The target was a bacterial putative pre-16S rRNA nuclease.

Target sequence: MVALALDIGEVRIGIAASDRSGRVAAPVKVLPAAEVEAVSRSFRTILEDYEPDILVCGLPRTLAGEEGPQAARVRDVARRVAEQTGIPIAFTDERLSSAEAKRILRAEGLSERKMRGKVDMIAASLFLQSWLDARAERSGTADGRPCPSLHERTDRGERIP

Starting binder sequence: NEKAEELKKELEEISEILPSAPKEEKEEMIEYQLILLFQLLNVIAKDPELREKYKETIRNILKKIDEVEEQQ

This is the structural model for those sequences.
Amino acid sequence: MVALALDIGEVRIGIAASDRSGRVAAPVKVLPAAEVEAVSRSFRTILEDYEPDILVCGLPRTLAGEEGPQAARVRDVARRVAEQTGIPIAFTDERLSSAEAKRILRAEGLSERKMRGKVDMIAASLFLQSWLDARAERSGTADGRPCPSLHERTDRGERIP
Amino acid sequence: NEKAEELKKELEEISEILPSAPKEEKEEMIEYQLILLFQLLNVIAKDPELREKYKETIRNILKKIDEVEEQQ
Repeated sequence: MVALALDIGEVRIGIAASDRSGRVAAPVKVLPAAEVEAVSRSFRTILEDYEPDILVCGLPRTLAGEEGPQAARVRDVARRVAEQTGIPIAFTDERLSSAEAKRILRAEGLSERKMRGKVDMIAASLFLQSWLDARAERSGTADGRPCPSLHERTDRGERIP
Repeated sequence: NEKAEELKKELEEISEILPSAPKEEKEEMIEYQLILLFQLLNVIAKDPELREKYKETIRNILKKIDEVEEQQ
């Protein structure tokens, strides 16, 4: 199972992908948001290369666990991409946002210029890896397959393997 | 703590070989170190004691990355 993560921002969207076994996430690319939203050639090339079975999108939440206008925008963009591509979508909470990770690293000496253009795809790989790890932990059987009931795990009516 | 120590060891191993790595491999190695740094941050983010424990490691890795990129 190949998962493709989207870190949906207003200007740019960070893209990461899992390996074929669905165990390891890696950053792929950062594209202008408009190109991903319109499913332009640049994004279509990535979809053709990876042939993802599912799109994973991080949802920003407040410390109180609430979804705000930013989360609503993420859901809207994700819905439009899913409709145009036919690929099902799962949402996951961002444990550590790209802004927070960048702030911590800058405090420890990372130059913002050298991180520019990479943080979004790294952020996508982080929440994708978290999502993959949680999925693997829930499938603690000896065969390593996900064990959760499909009725308990269906998101928007879609199956996840 | 065990996961954080595993990440620290891997970060340090890569940091030691990074300056002598082939030029075409350095960018990929730096990207991998950034992934590992973000994974480490994810493990330690909410624990102030762990944040302090690994602060120098993070700083040293970032310094090495900057040094290598300036030589290229």

All structures and effects described here came from computational prediction, and none was confirmed by experiment.

## Step 1: E27W

The E27W variant was predicted to bind about as well as the starting design, which remained the running best. In binder helix 2, E27 had only grazed target K118, whereas tryptophan packed against it. Salt bridges from binder E31 to target K118 and binder E69 to target K114 were lost, perhaps offsetting the new packing.

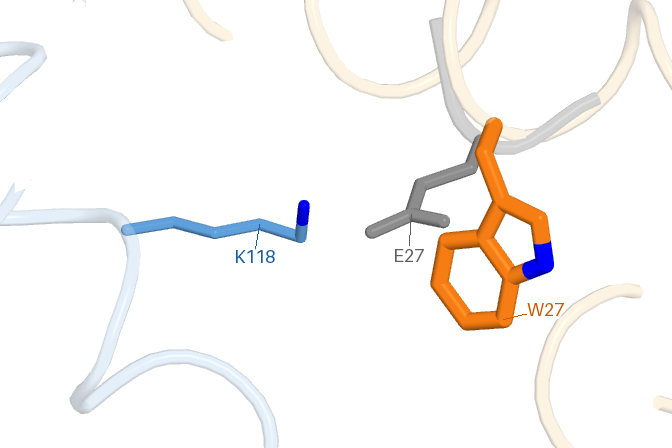
E27W beside target K118, with the old side chain in gray, the new one in orange and the target in blue. In every panel, a dashed line is a polar contact in that particular model; the discussion ignores those that don't recur across predictions.

## Step 2: R59L

Predicted binding by the R59L variant trailed far behind that of the running best. In binder helix 3, R59 had formed a salt bridge with target E108. With leucine there, the binder could not be placed reliably, suggesting that this site needed a polar partner.

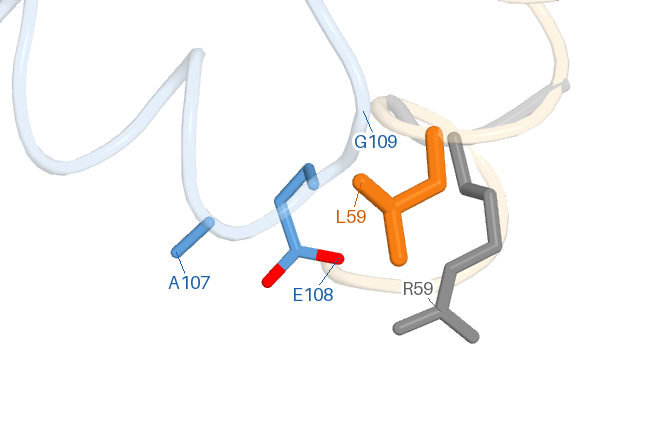
R59L, overlaid on the earlier design's pose, near target A107, E108 and G109.

## Step 3: L34M

The binder was altered by L34M, and its modelled grip stayed much as it was. In helix 2, leucine had rested on target I122, while methionine lay against target L110. One hydrophobic contact apparently stood in for another, and L34 was retained.

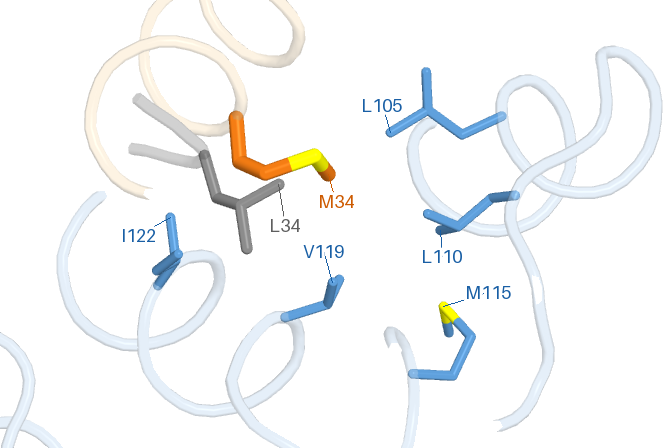
L34M among target L105, L110, M115, V119 and I122.

## Step 4: E28R+L41A

The computed verdict on E28R+L41A was stabilizing for binding, and this variant became the running best. Both swaps lay in helix 2, where position 28 made no stable target contact before or after. Alanine at 41 met target A101, I104 and L105, as leucine had. Binder F38 gained contact with target K102, while binder E31 lost its salt bridge to target K118. The smaller side chain may have let the helix sit more comfortably, but neither swap was tested alone.

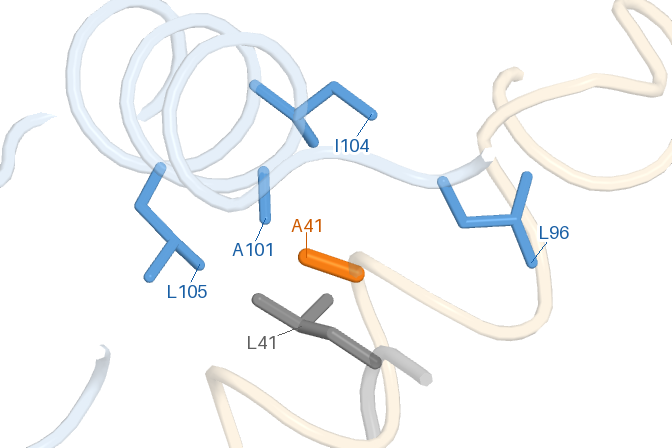
L41A with target L96, A101, I104 and L105.

## Step 5: R59N

Once R59N was in the sequence, expected affinity was essentially unchanged, and R59 was kept. The salt bridge to target E108 gave way to a hydrogen bond with that residue's backbone. Set beside the leucine result, this suggested that a polar link mattered more than the charge itself.

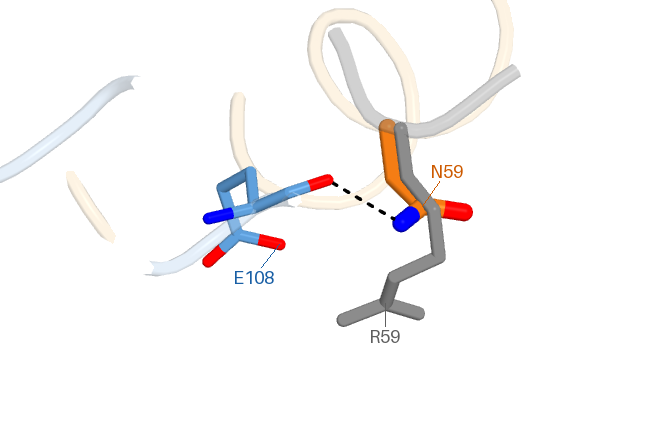
R59N beside target E108.

## Step 6: A41D

The A41D variant was predicted to bind far less avidly than the running best. Alanine had nestled against target A101, I104 and L105, but aspartate yielded no dependable bound arrangement. The cost of burying a carboxylate against this nonpolar patch was a likely cause.

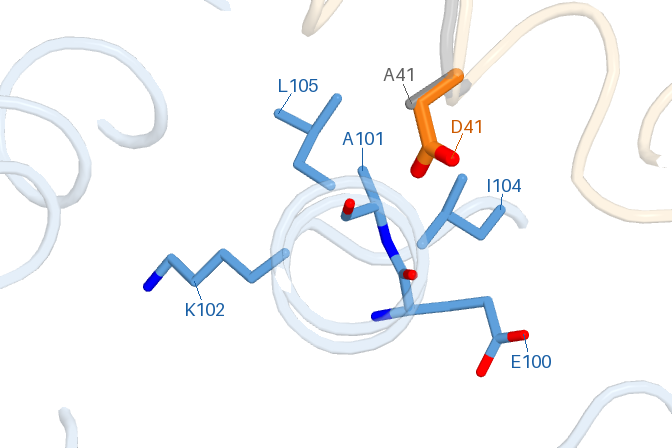
A41D, overlaid on the earlier design's pose, near target A101, I104 and L105.

## Step 7: F38R

Modelled binding by the F38R variant fell far short of that of the running best. From helix 2, F38 had contacted target S98, A101, K102, V119, A123 and L126. Arginine left the binder's placement uncertain, probably because its charge was poorly suited to this largely hydrophobic pocket.

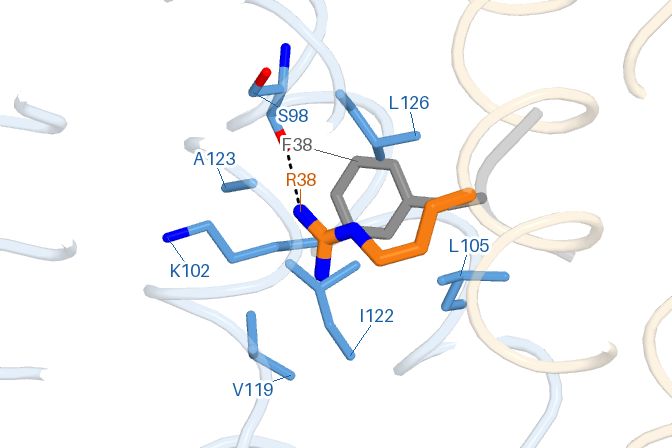
F38R among target S98, K102, L105, V119, I122, A123 and L126.

## Step 8: E31D+K55I

Altering the binder by E31D+K55I left its predicted grip about the same, and neither swap was carried forward. In helix 2, E31 had only brushed target I122, whereas aspartate packed against target K118 and formed a salt bridge with it. In helix 3, isoleucine leaned on target E108 as K55 had. Binder A45 gained contact with target E100, and binder L62 lost contact with target G109, so these changes may have balanced out.

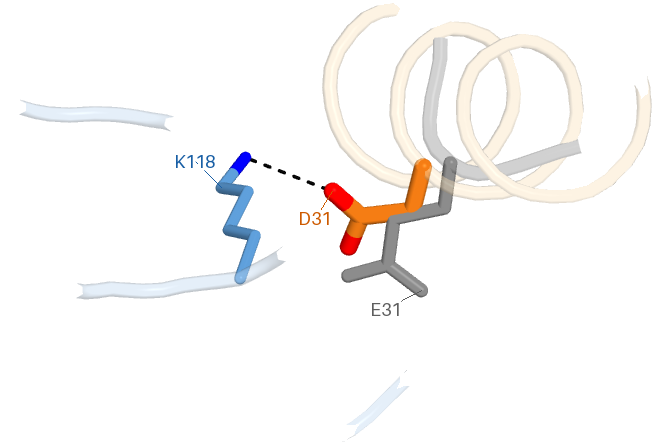
E31D beside target K118.

## Step 9: F38I

The F38I swap was computed to be neutral for binding, and F38 stayed. Isoleucine touched only target I122 and L126 in place of the ring's broad contacts, but binder E31 regained its salt bridge to target K118. That bridge, with the pocket still hydrophobically occupied, may have compensated.

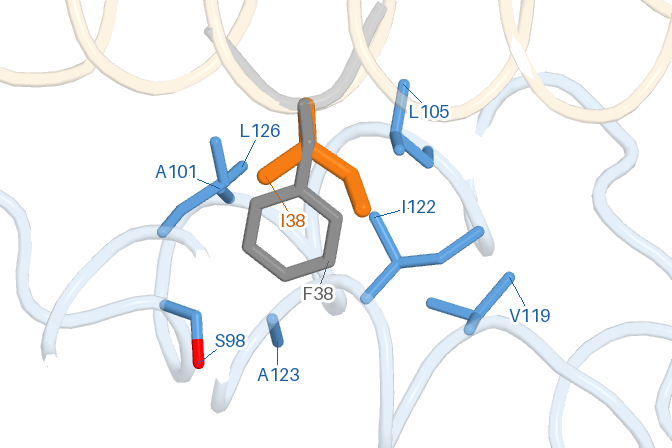
F38I among target A101, L105, V119, I122 and L126.

## Step 10: E31N

With E31N in the sequence, predicted affinity was much higher, and the variant became the running best. Glutamate's glancing contact with target I122 was replaced by a hydrogen bond from asparagine to target K118, and binder I65 came to rest on target K114. The short, neutral amide apparently suited this site. Reaching K118 was probably not the whole explanation, since aspartate had done so without benefit, albeit alongside K55I.

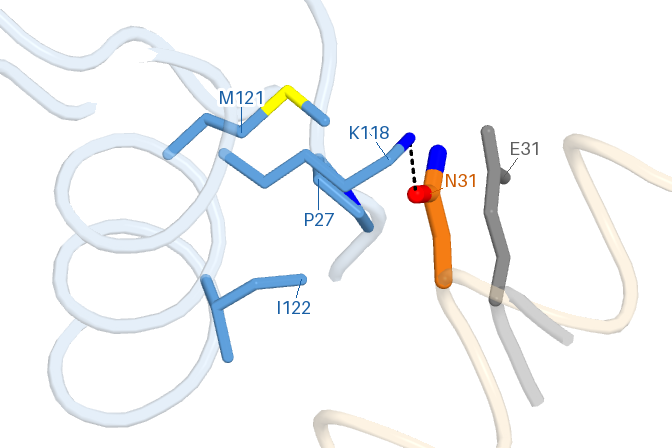
E31N with target P27, K118, M121 and I122.

## Step 11: F38L

The F38L variant was expected to bind much less avidly than the running best. Leucine retained the ring's contacts with target L105, V119, I122 and L126 and exchanged K102 for A101 and A123, while binder I65 parted from target K114. These contacts did not explain so large a loss, particularly as isoleucine had been tolerated before E31N.

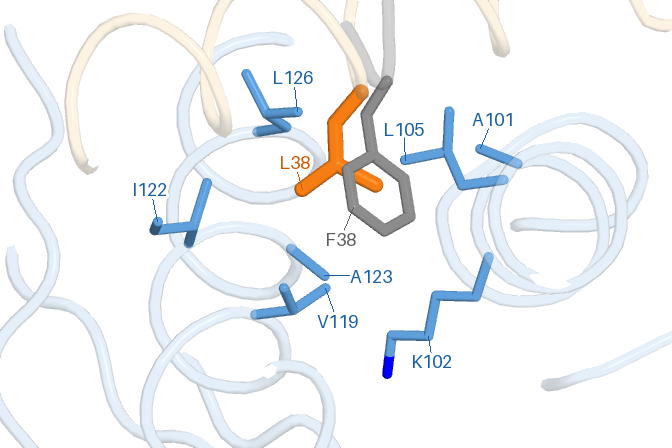
F38L among target A101, K102, L105, V119, I122, A123 and L126.

## Step 12: A41R+L62K

Computed binding by the A41R+L62K variant lagged far behind that of the running best, and no trustworthy complex emerged. Binder A41 had faced target A101, I104 and L105, while L62 in binder helix 3 had covered target E108, G109 and L110. Each swap put a long, charged side chain where a nonpolar one had packed, so either or both could have been responsible.

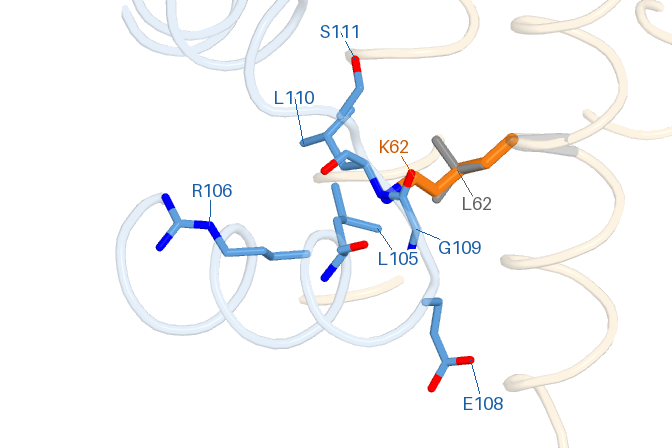
L62K, overlaid on the earlier design's pose, near target L105, E108, G109 and L110.

## Step 13: Q33A

The binder was changed by Q33A, with little effect on its modelled hold. Neither side chain at this helix 2 position engaged the target consistently, which probably accounted for the indifference. Q33 was retained.

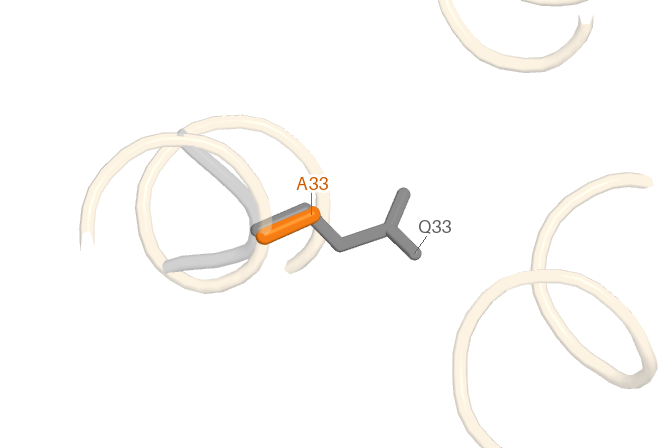
Q33A, with no target residue near enough to be drawn.

## Step 14: I30L

For I30L, the prediction was destabilizing for binding, and I30 stayed. Isoleucine and leucine alike only skimmed target K118 from helix 2, and binder E69 gained a salt bridge to that lysine. The contacts offered no clear reason for the decline.

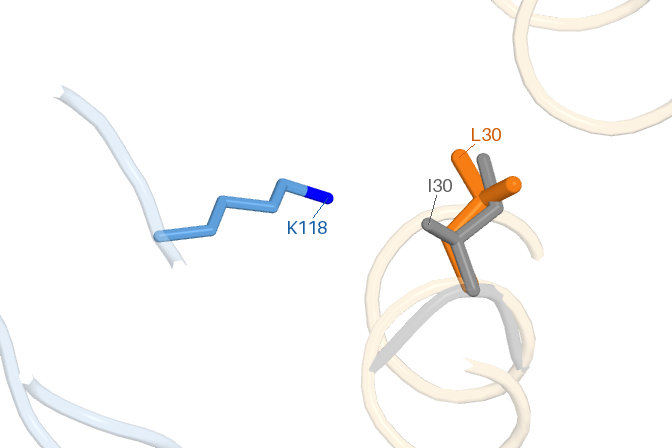
I30L near target K118, with the old binder overlaid on the new pose.

## Step 15: F38H+N42Q

Once F38H+N42Q was introduced, predicted affinity was lower than that of the running best. Histidine kept contact with target L105 and L126 and reached M115, but gave up K102, V119 and I122. Further along binder helix 2, N42 had lightly touched target L96, S97 and A101, whereas glutamine hydrogen-bonded to the L96 backbone. The binder shifted, and its E27 lost a salt bridge to target K118. A more polar ring may have suited the pocket less well, although the swaps could not be separated.

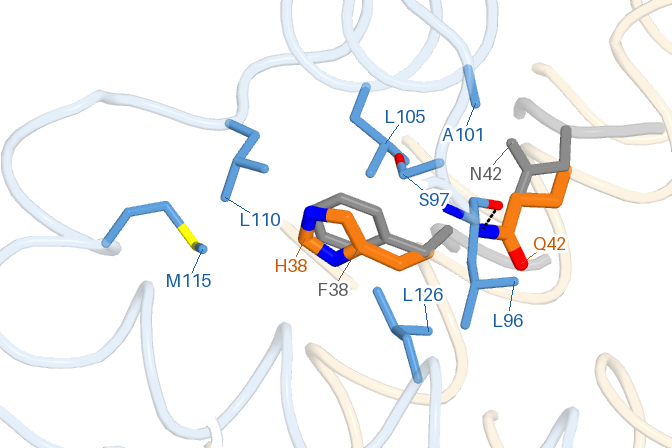
F38H+N42Q with target L96, S97, A101, L105, M115 and L126.

## Step 16: L34F

The L34F variant was predicted to bind less avidly than the running best. Phenylalanine preserved leucine's contacts with target K114, K118 and I122 and added L110 and V119, but binder I35 lost its contact with target P27. Since flexible methionine had been tolerated earlier, the rigid ring may have disturbed neighboring packing.

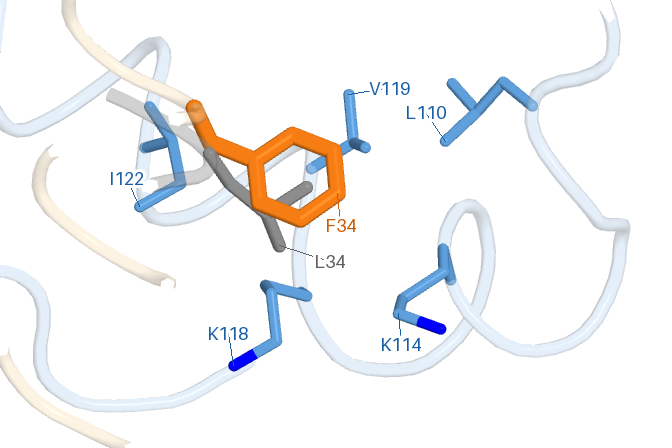
L34F among target L110, K114, K118, V119 and I122.

## Step 17: I35F

Modelled binding by the I35F variant surpassed that of the running best, and the swap was carried forward. From helix 2, isoleucine had touched target P27 and I122. Phenylalanine instead spanned target strand residues A25 and P27 and helical residues S125, L126 and Q129. Binder N31 gained packing against target K118 and M121, as did binder Y32 against target A26. The ring's broader reach seemed to outweigh the loss of contacts from binder E27 and L34 to target K118, and from binder F38 to target V119.

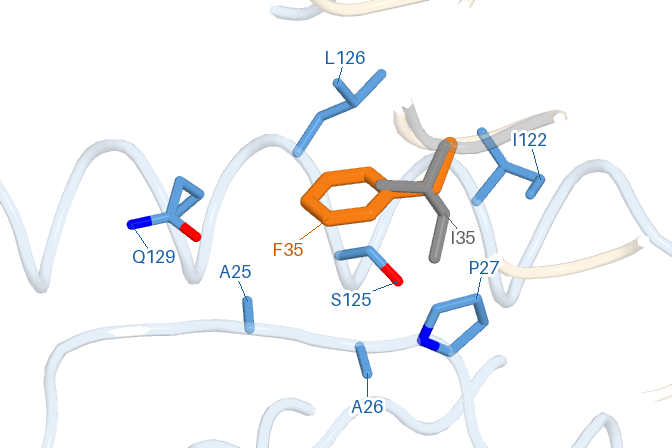
I35F with target A25, P27, S125, L126 and Q129, the old binder overlaid on the new pose.

## Step 18: E10H

The binder was altered by E10H, which left its predicted grip about as it was. This helix 1 position made no lasting target contact with either side chain, and E10 was kept.

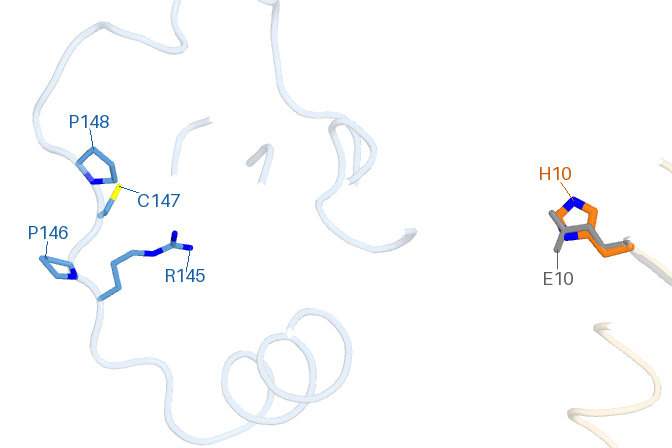
E10H with target R145, P146, C147 and P148.

## The final design and the target's preferences

The best design overall carried E28R+E31N+I35F+L41A and was predicted to bind far more strongly than the start.

Final binder sequence: NEKAEELKKELEEISEILPSAPKEEKERMINYQLFLLFQLANVIAKDPELREKYKETIRNILKKIDEVEEQQ

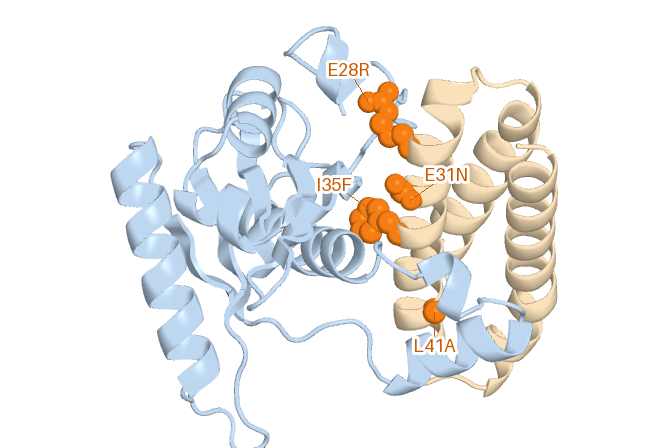
The whole final complex, with the target in pale blue, the binder in pale orange and side chains that differ from the start as orange spheres.

The predictions favored a binder whose helix 2 presented a hydrophobic face of well-matched sizes. Phenylalanine at 35 bridged target P27 and L126, and phenylalanine at 38 sat among target L105, I122 and L126, where only isoleucine among the alternatives tried proved comparable. Leucine or methionine served at 34, and alanine at 41, introduced together with E28R, fitted against target A101, I104 and L105.

Around this core, the predictions favored asparagine at binder position 31 for target K118, and a polar side chain, arginine or asparagine, at 59 for target E108. Binder helix 3 also supplied L62 against target E108 to L110, with salt bridges from binder R51 to target E100 and from binder D66 and E69 to target K114, although none of these was tested alone.

The predictions disfavored charge at binder positions 38 and 41, leucine at 30, 38 or 59, and phenylalanine at 34. Histidine at 38 and lysine at 62 were also suspect, but appeared only in paired swaps.